Substitutions in a nanobody against the flagellar export chaperone FliS

The target, bacterial FliS: MNLAFALNTYNQTKATSEANKKDGYEAVKYALDQVIGSMEKLNNGLKAEEKEHHFERALSSIYFLQKCLDFEQGGELAKNLFKVYEYCRVQIIEFALKGTVKKLDTAIEFVQTILEGWEGIRT

The starting nanobody: DVQLVESGGGLVHPGGSLRLSCAASGRISSNYIMGWFRQAPGKDREFVAAIEWSTGNTYYADSVQGRFTISRDNDKNSVYLQMNSLKPEDTAVYYCAATDKYRSLRGSGRYSYWGRGTQVTVSS

Predicted starting complex, target first:
Amino acid sequence: MNLAFALNTYNQTKATSEANKKDGYEAVKYALDQVIGSMEKLNNGLKAEEKEHHFERALSSIYFLQKCLDFEQGGELAKNLFKVYEYCRVQIIEFALKGTVKKLDTAIEFVQTILEGWEGIRT
Amino acid sequence: DVQLVESGGGLVHPGGSLRLSCAASGRISSNYIMGWFRQAPGKDREFVAAIEWSTGNTYYADSVQGRFTISRDNDKNSVYLQMNSLKPEDTAVYYCAATDKYRSLRGSGRYSYWGRGTQVTVSS
């Protein structure tokens, strides 16, 4: 996968604008880090107020990632990423509604894989 | 603001069915998750079922999975809970609830709206 193709998966101008002064690559990386970090905190158990904070942060970061996808330029990859993000969103909502009965391990692994791929395009 | 009014509660025999309705007045945003919670005497309120207004995705407590079905009617601004194979442990006050998930995402705080509740009693 070449750098130009990977960068076209997201609308870089839109990502930069919404991230307020981050370039589009860094904005996407930051959002991926935020989703992973908040899911990990939820997965490890938190008090009710802390759960709500991380629930909100995870969902808002997923919203950013989905909103900034460019389906015309990113094609099949953008469609697949949307589906992975949608899976994560549903898992987070289900976790919030049912409490600690369900775990977020699989969702975390999916986003970690995406982040590793994203970081690799800059090397 | 959203105001929620529940109906359809009542007394039913074990194994029977009831259909709860929740009519919403006011504007329901596509960002809302709407659903049902219940509270039995002496117990904490517990989640029963929810539906995302925008996608129609549904969520169920394990204790009701396969027996209860949540649905929505956009035209009537209403959410329904079809309760089948009712058990005595389903006896509770059932509350309709709604929350705007994206207002929380913007840091303005969470909005939760609750109905007054409708009694469901499962008894022989």

The site lay on the target's helices, with Glu52, Phe55, Glu56, Leu59, Ser60 and Tyr63 in one stretch and Glu86, Arg89, Val90, Ile93, Glu94, Ala96, Leu97 and Lys98 in another. Numbering runs sequentially along each chain, not by an antibody scheme. All structures and changes in binding described here were computed, not measured. Every substitution was made in the nanobody, on the best design so far, called the reference.

Trial 1. The first substitution was arginine 110 to tyrosine, at a CDR3 position with no lasting target contact. The variant was predicted to bind far worse and could not be placed reliably on FliS. The old contacts did not explain this, and the starting design remained the reference.

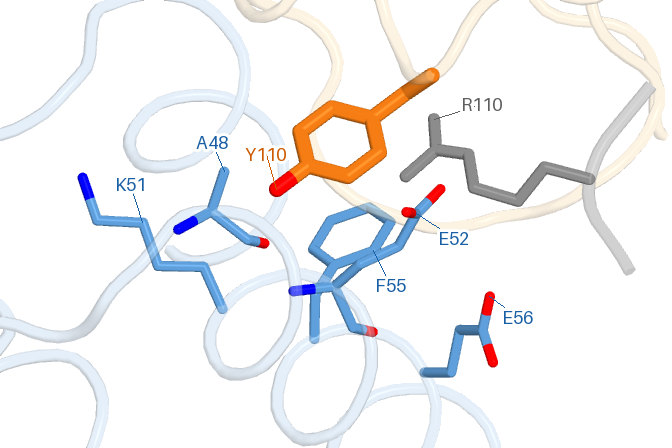
Arginine 110 to tyrosine, overlaid on the reference pose near target Glu52 and Phe55, with the old side chain gray, the new one orange and target residues blue. Here and below, any dashes link polar atoms that lie close in one sampled model; the description keeps to bonds found in a majority of the models.

Trial 2. Threonine 55 to aspartate, in CDR2, was paired with arginine 110 to histidine. Thr55 had grazed target Glu86 and Arg89. Predicted binding was far worse, with no dependable pose. Aspartate may have been repelled by Glu86, although the loss of Arg110 could equally have been responsible.

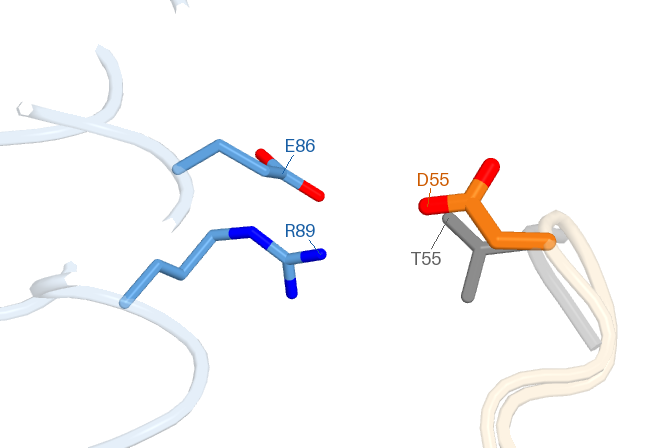
Threonine 55 to aspartate, overlaid beside target Glu86 and Arg89.

Trial 3. Glutamate 52 to aspartate in CDR2 came with lysine 101 to arginine, tyrosine 102 to glycine and serine 104 to isoleucine in CDR3. The nanobody's Glu52 had formed a salt bridge with target Arg89, Lys101 had sat near that same positive charge, Tyr102 had rested against target Tyr63, and Ser104 had no steady partner. This design was predicted to bind far worse and found no convincing placement. Shortening the acid and deleting the ring plausibly weakened both contacts.

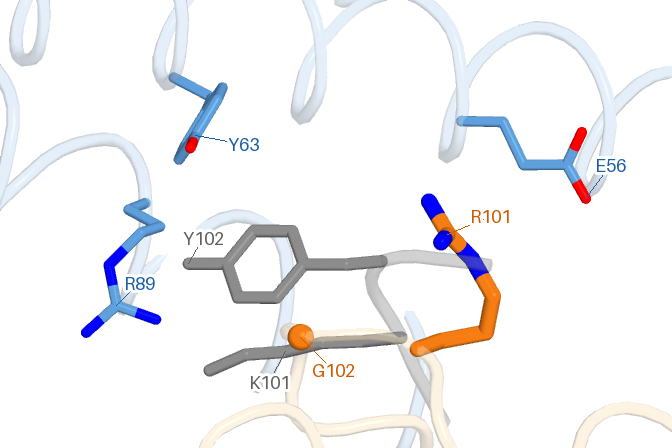
Lysine 101 to arginine and tyrosine 102 to glycine, overlaid near target Glu56, Tyr63 and Arg89.

Trial 4. Asparagine 57 to isoleucine and tyrosine 59 to phenylalanine both altered CDR2. Asn57 had brushed target Glu86, Arg89 and Val90, while Tyr59 had lain across Val90, Ile93, Glu94 and Leu97. The pair was predicted to bind far worse, and its pose was uncertain. Both substitutions removed polar groups, which may have suited the charged rim of this greasy patch.

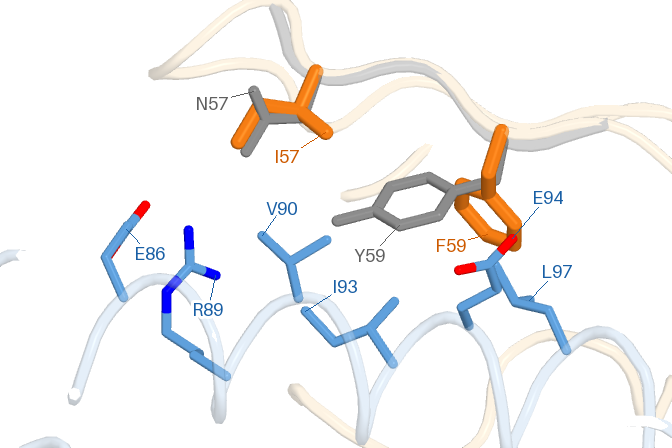
Tyrosine 59 to phenylalanine and asparagine 57 to isoleucine, overlaid on target Arg89, Val90, Ile93 and Leu97.

Trial 5. Tyrosine 59 to phenylalanine returned at the same patch, now with arginine 110 to alanine. Again the prediction was far worse binding without a reliable pose. The tyrosine hydroxyl may have mattered, but replacing Arg110 alone had been costly too.

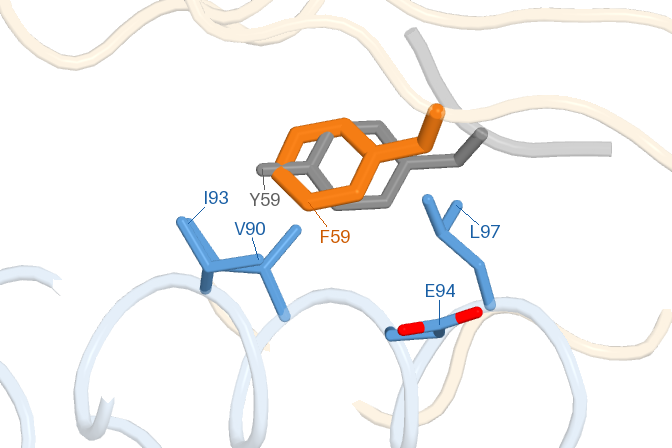
Tyrosine 59 to phenylalanine beside target Val90, Ile93, Glu94 and Leu97.

Trial 6. CDR3 received lysine 101 to arginine, tyrosine 102 to phenylalanine, serine 104 to alanine and arginine 106 to tyrosine. Lys101 had been near target Arg89 and Tyr102 against Tyr63; the others had no regular partners. The variant was predicted to bind better and became the reference. Phe102 reached target Leu59, Ser60 and Tyr63, Ala104 grazed Glu56, and Tyr106 leaned on Lys51 and Ala96, while Arg101 remained near Arg89. Broader nonpolar packing probably helped, though no single substitution could be credited.

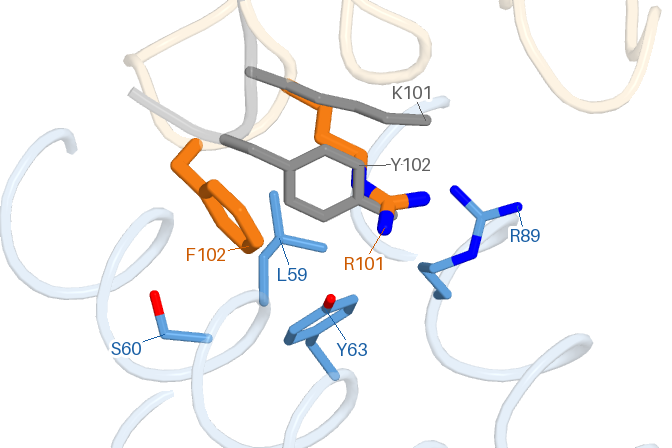
Tyrosine 102 to phenylalanine and lysine 101 to arginine, with target Leu59, Ser60, Tyr63 and Arg89.

Trial 7. Phenylalanine 102 to tyrosine, alanine 104 to serine and tyrosine 106 to arginine restored starting residues at the contacts just described. They came with glycine 109 to lysine, at a position lacking steady contact. The result was predicted to bind far worse, with no settled pose. Lost packing may have contributed, as may replacing a flexible glycine.

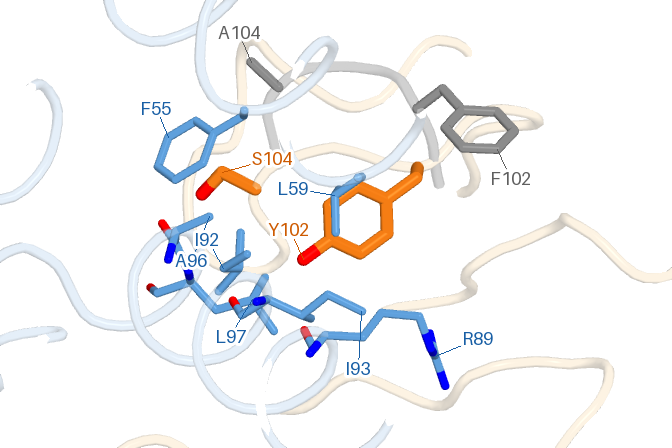
Phenylalanine 102 to tyrosine and alanine 104 to serine, overlaid near target Phe55, Leu59 and Ile93.

Trial 8. Tyrosine 106 to isoleucine replaced the ring lying against target Lys51 and Ala96. Predicted binding was essentially unchanged, and the reference kept tyrosine. Ile106 met target Leu97 instead, suggesting that one hydrophobic contact could stand in for another here.

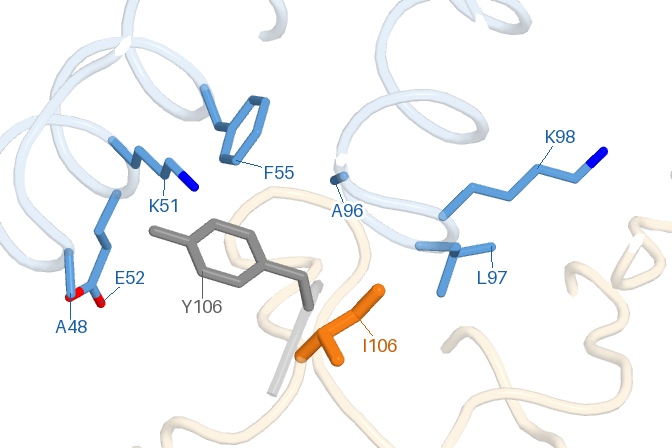
Tyrosine 106 to isoleucine near target Lys51, Ala96 and Leu97.

Trial 9. This trial combined tyrosine 59 to glycine, arginine 101 to proline, leucine 105 to alanine and arginine 110 to histidine. In the reference, Tyr59 covered the patch around target Ile93, Arg101 neighbored Arg89, Leu105 pressed on Leu97, and Arg110 now formed a salt bridge with the target's Glu52. Far worse binding was predicted, and no trustworthy pose emerged. Stripping away both packing and a charge pair was a likely cause, and proline may have distorted CDR3.

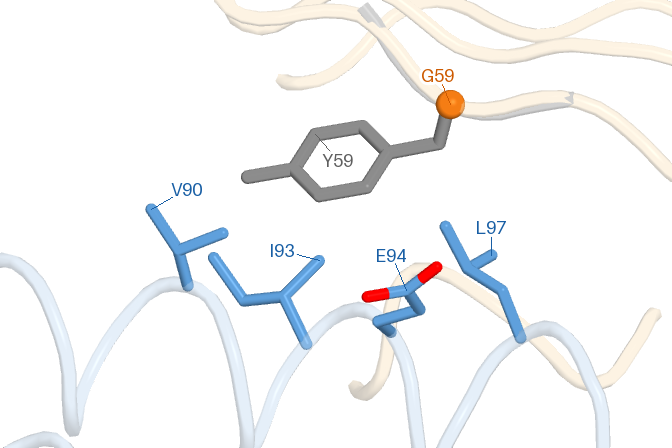
Tyrosine 59 to glycine, overlaid on target Val90, Ile93, Glu94 and Leu97.

Trial 10. Alanine 50 to leucine, in CDR2, accompanied phenylalanine 102 to threonine. Ala50 had just reached target Leu97, and Phe102 had spanned Leu59, Ser60 and Tyr63. The variant was predicted to bind worse. Leu50 settled against Leu97, but Thr102 retained only Ser60. Nanobody Ile33 also lost target Ile93, Tyr59 lost Val90, and Tyr60 lost its backbone hydrogen bond to Lys98. Threonine was probably too small, and leucine may have nudged its neighbors away.

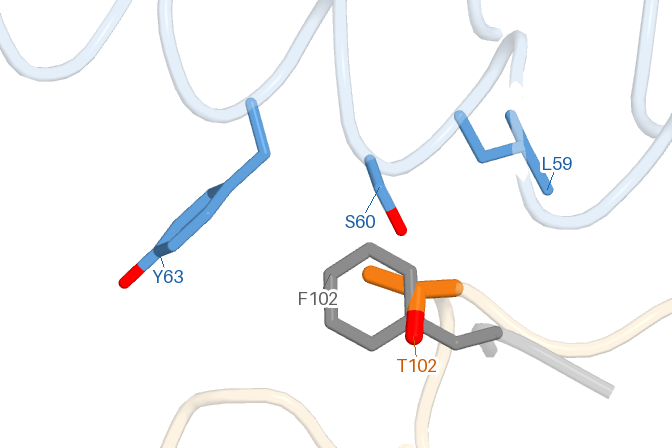
Phenylalanine 102 to threonine beside target Leu59, Ser60 and Tyr63.

Trial 11. The substitutions were threonine 55 to arginine, asparagine 57 to arginine, tyrosine 59 to asparagine and leucine 105 to tyrosine. Thr55 and Asn57 had skimmed target Glu86 and Arg89, while Tyr59 and Leu105 had both contacted Leu97. The design was predicted to bind far worse and had no credible placement. Added positive charge near Arg89 and the missing ring at 59 were both possible reasons.

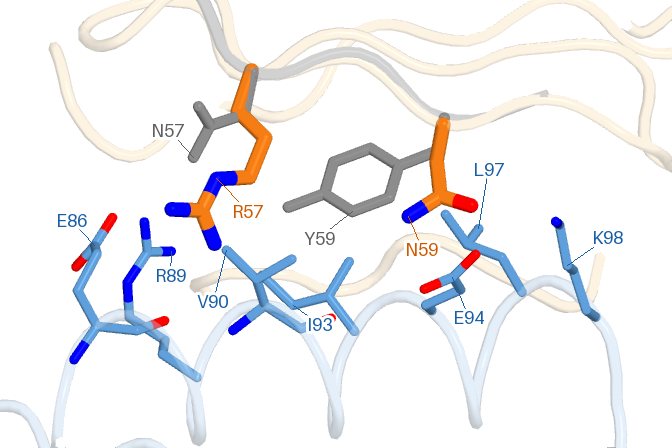
Tyrosine 59 to asparagine and asparagine 57 to arginine, overlaid near target Glu86, Arg89, Ile93 and Leu97.

Trial 12. In CDR2, tryptophan 53 to leucine was joined by tyrosine 59 to tryptophan. Trp53 had no steady partner, whereas Tyr59 had covered target Val90, Ile93, Glu94 and Leu97. Better binding was predicted, and both substitutions entered the reference. Trp59 preserved that packing and added a hydrogen bond to the backbone of Val90, while Leu53 made no lasting contact. A broad ring carrying a hydrogen-bond donor seemed to suit the patch, although its effect was not isolated.

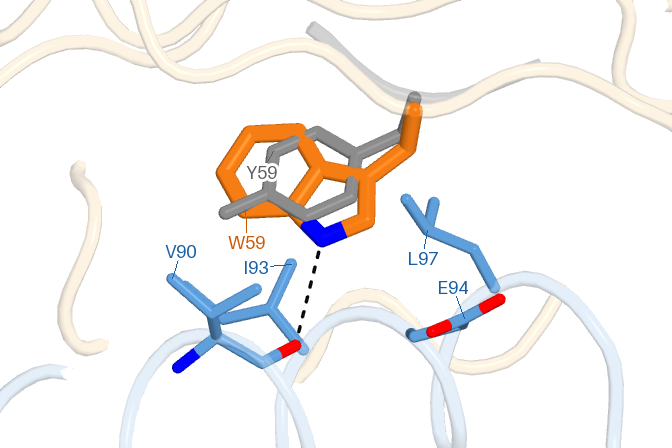
Tyrosine 59 to tryptophan against target Val90, Ile93, Glu94 and Leu97.

Trial 13. Alanine 50 to phenylalanine, glutamate 52 to tryptophan, alanine 104 to threonine and leucine 105 to methionine were made together. Ala50 and Leu105 had bordered target Leu97, the nanobody's Glu52 had paired with Arg89, and Ala104 had by now nestled against the target's Glu52 and Phe55. The combination was predicted to bind far worse, with its pose unresolved. It removed the salt bridge and may have overcrowded the interface.

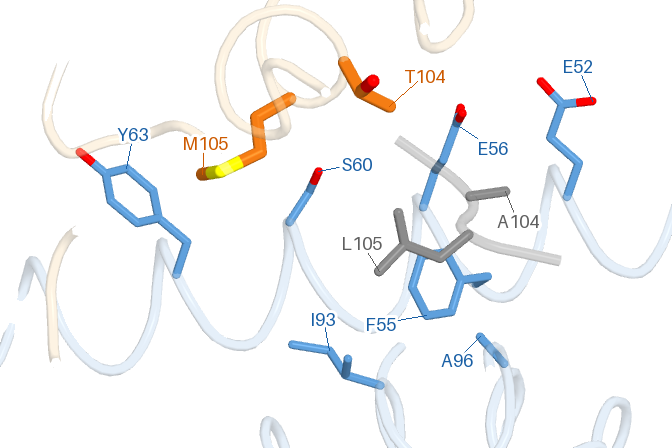
Leucine 105 to methionine and alanine 104 to threonine, overlaid near target Glu52, Phe55 and Ile93.

Trial 14. Glycine 107 to tyrosine changed a CDR3 residue that had lightly touched target Ala96. This variant was predicted to bind better and took over as the reference. Tyr107 itself had no steady contact, but nanobody Arg103 gained a salt bridge with target Glu56, while Arg110 stopped packing against target Glu52. The benefit was probably indirect, through a reshaped loop.

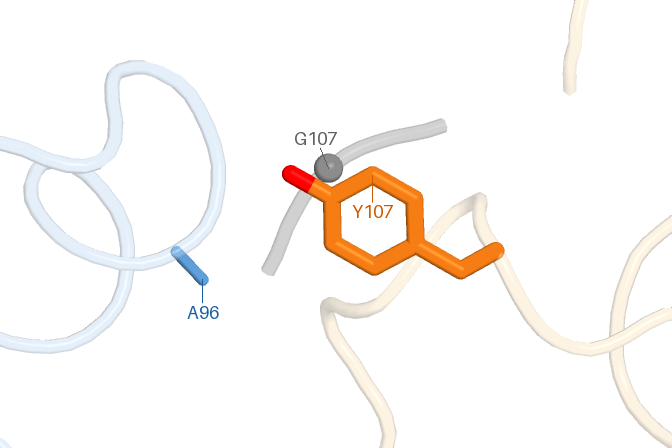
Glycine 107 to tyrosine near target Ala96, with the old binder overlaid on the new pose.

Trial 15. Phenylalanine 102 to isoleucine exchanged the ring on target Leu59, Ser60 and Tyr63 for a branched side chain. Binding was predicted to be worse. Ile102 left those residues and lay against Glu56, suggesting that this surface needed the reach of a flat ring as well as hydrophobicity.

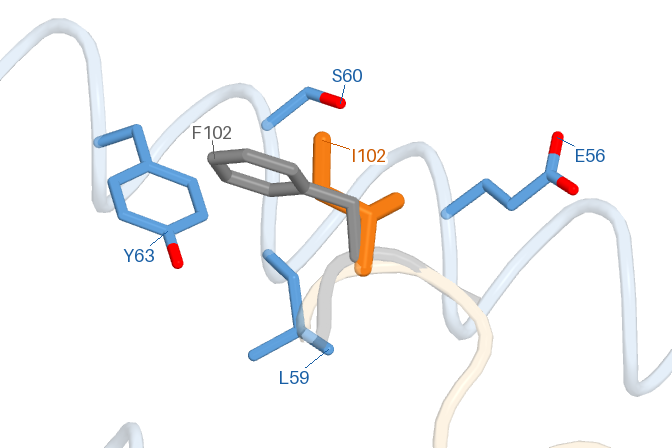
Phenylalanine 102 to isoleucine, with target Glu56, Leu59, Ser60 and Tyr63.

Trial 16. Tryptophan 59 to tyrosine was combined with phenylalanine 102 to glutamate. Trp59 had hydrogen-bonded to target Val90 and covered its patch, and Phe102 had lain across Leu59, Ser60 and Tyr63. The pair was predicted to bind far worse and could not be positioned with confidence. Tyrosine at 59 had been tolerated earlier, so the likelier cause was a negative charge on a largely nonpolar surface near target Glu56.

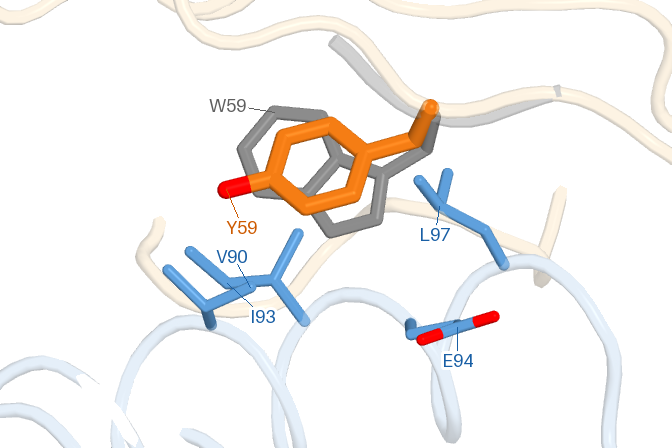
Tryptophan 59 to tyrosine, overlaid on target Val90, Ile93, Glu94 and Leu97.

Trial 17. Tryptophan 59 to valine and phenylalanine 102 to tyrosine altered the same rings, on the patches around target Ile93 and Tyr63. The prediction was far worse binding, without a dependable pose. Valine probably could not cover the patch and offered no side-chain hydrogen bond, though Tyr102 may have contributed.

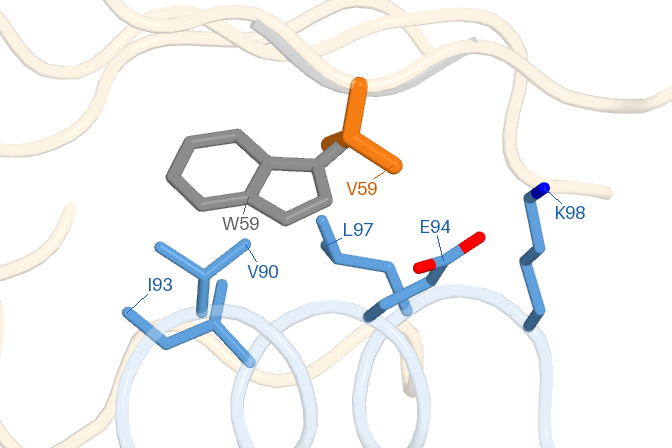
Tryptophan 59 to valine, overlaid near target Val90, Ile93, Leu97 and Lys98.

The best design overall came from trial 14: DVQLVESGGGLVHPGGSLRLSCAASGRISSNYIMGWFRQAPGKDREFVAAIELSTGNTWYADSVQGRFTISRDNDKNSVYLQMNSLKPEDTAVYYCAATDRFRALYYSGRYSYWGRGTQVTVSS

It carried Leu53, Trp59, Arg101, Phe102, Ala104, Tyr106 and Tyr107. It was predicted to bind far better than the start, with moderate confidence in the modelled interface.

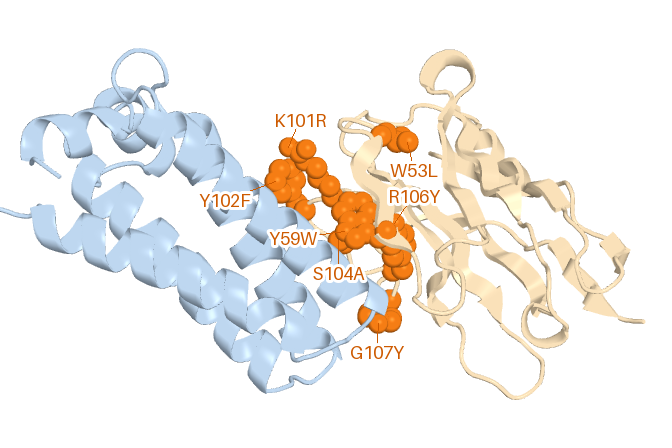
The final complex, with the target pale blue, the nanobody pale orange and side chains differing from the start as orange spheres.

The predictions favored a nanobody with an aromatic ring on each target stretch. At 59, that meant tryptophan, covering target Val90, Ile93, Glu94 and Leu97 and donating a hydrogen bond. At 102, it meant phenylalanine, spanning Leu59, Ser60 and Tyr63. Nanobody Ile33 on target Ile93, Phe47 on Leu97 and Lys98, and the Tyr60 backbone hydrogen bond to Lys98 supported them. Salt bridges joined nanobody Glu52 to target Arg89, Asp62 to Lys98, and Arg103 to Glu56. Position 106 accepted tyrosine or isoleucine, and tyrosine was preferred to glycine at 107. The predictions argued against small or nonaromatic residues at 59 and 102 and against replacing Arg110. Bulk at 50 and changes to the nanobody's Glu52 also looked unfavorable, though these, like most substitutions, were tried only in combination.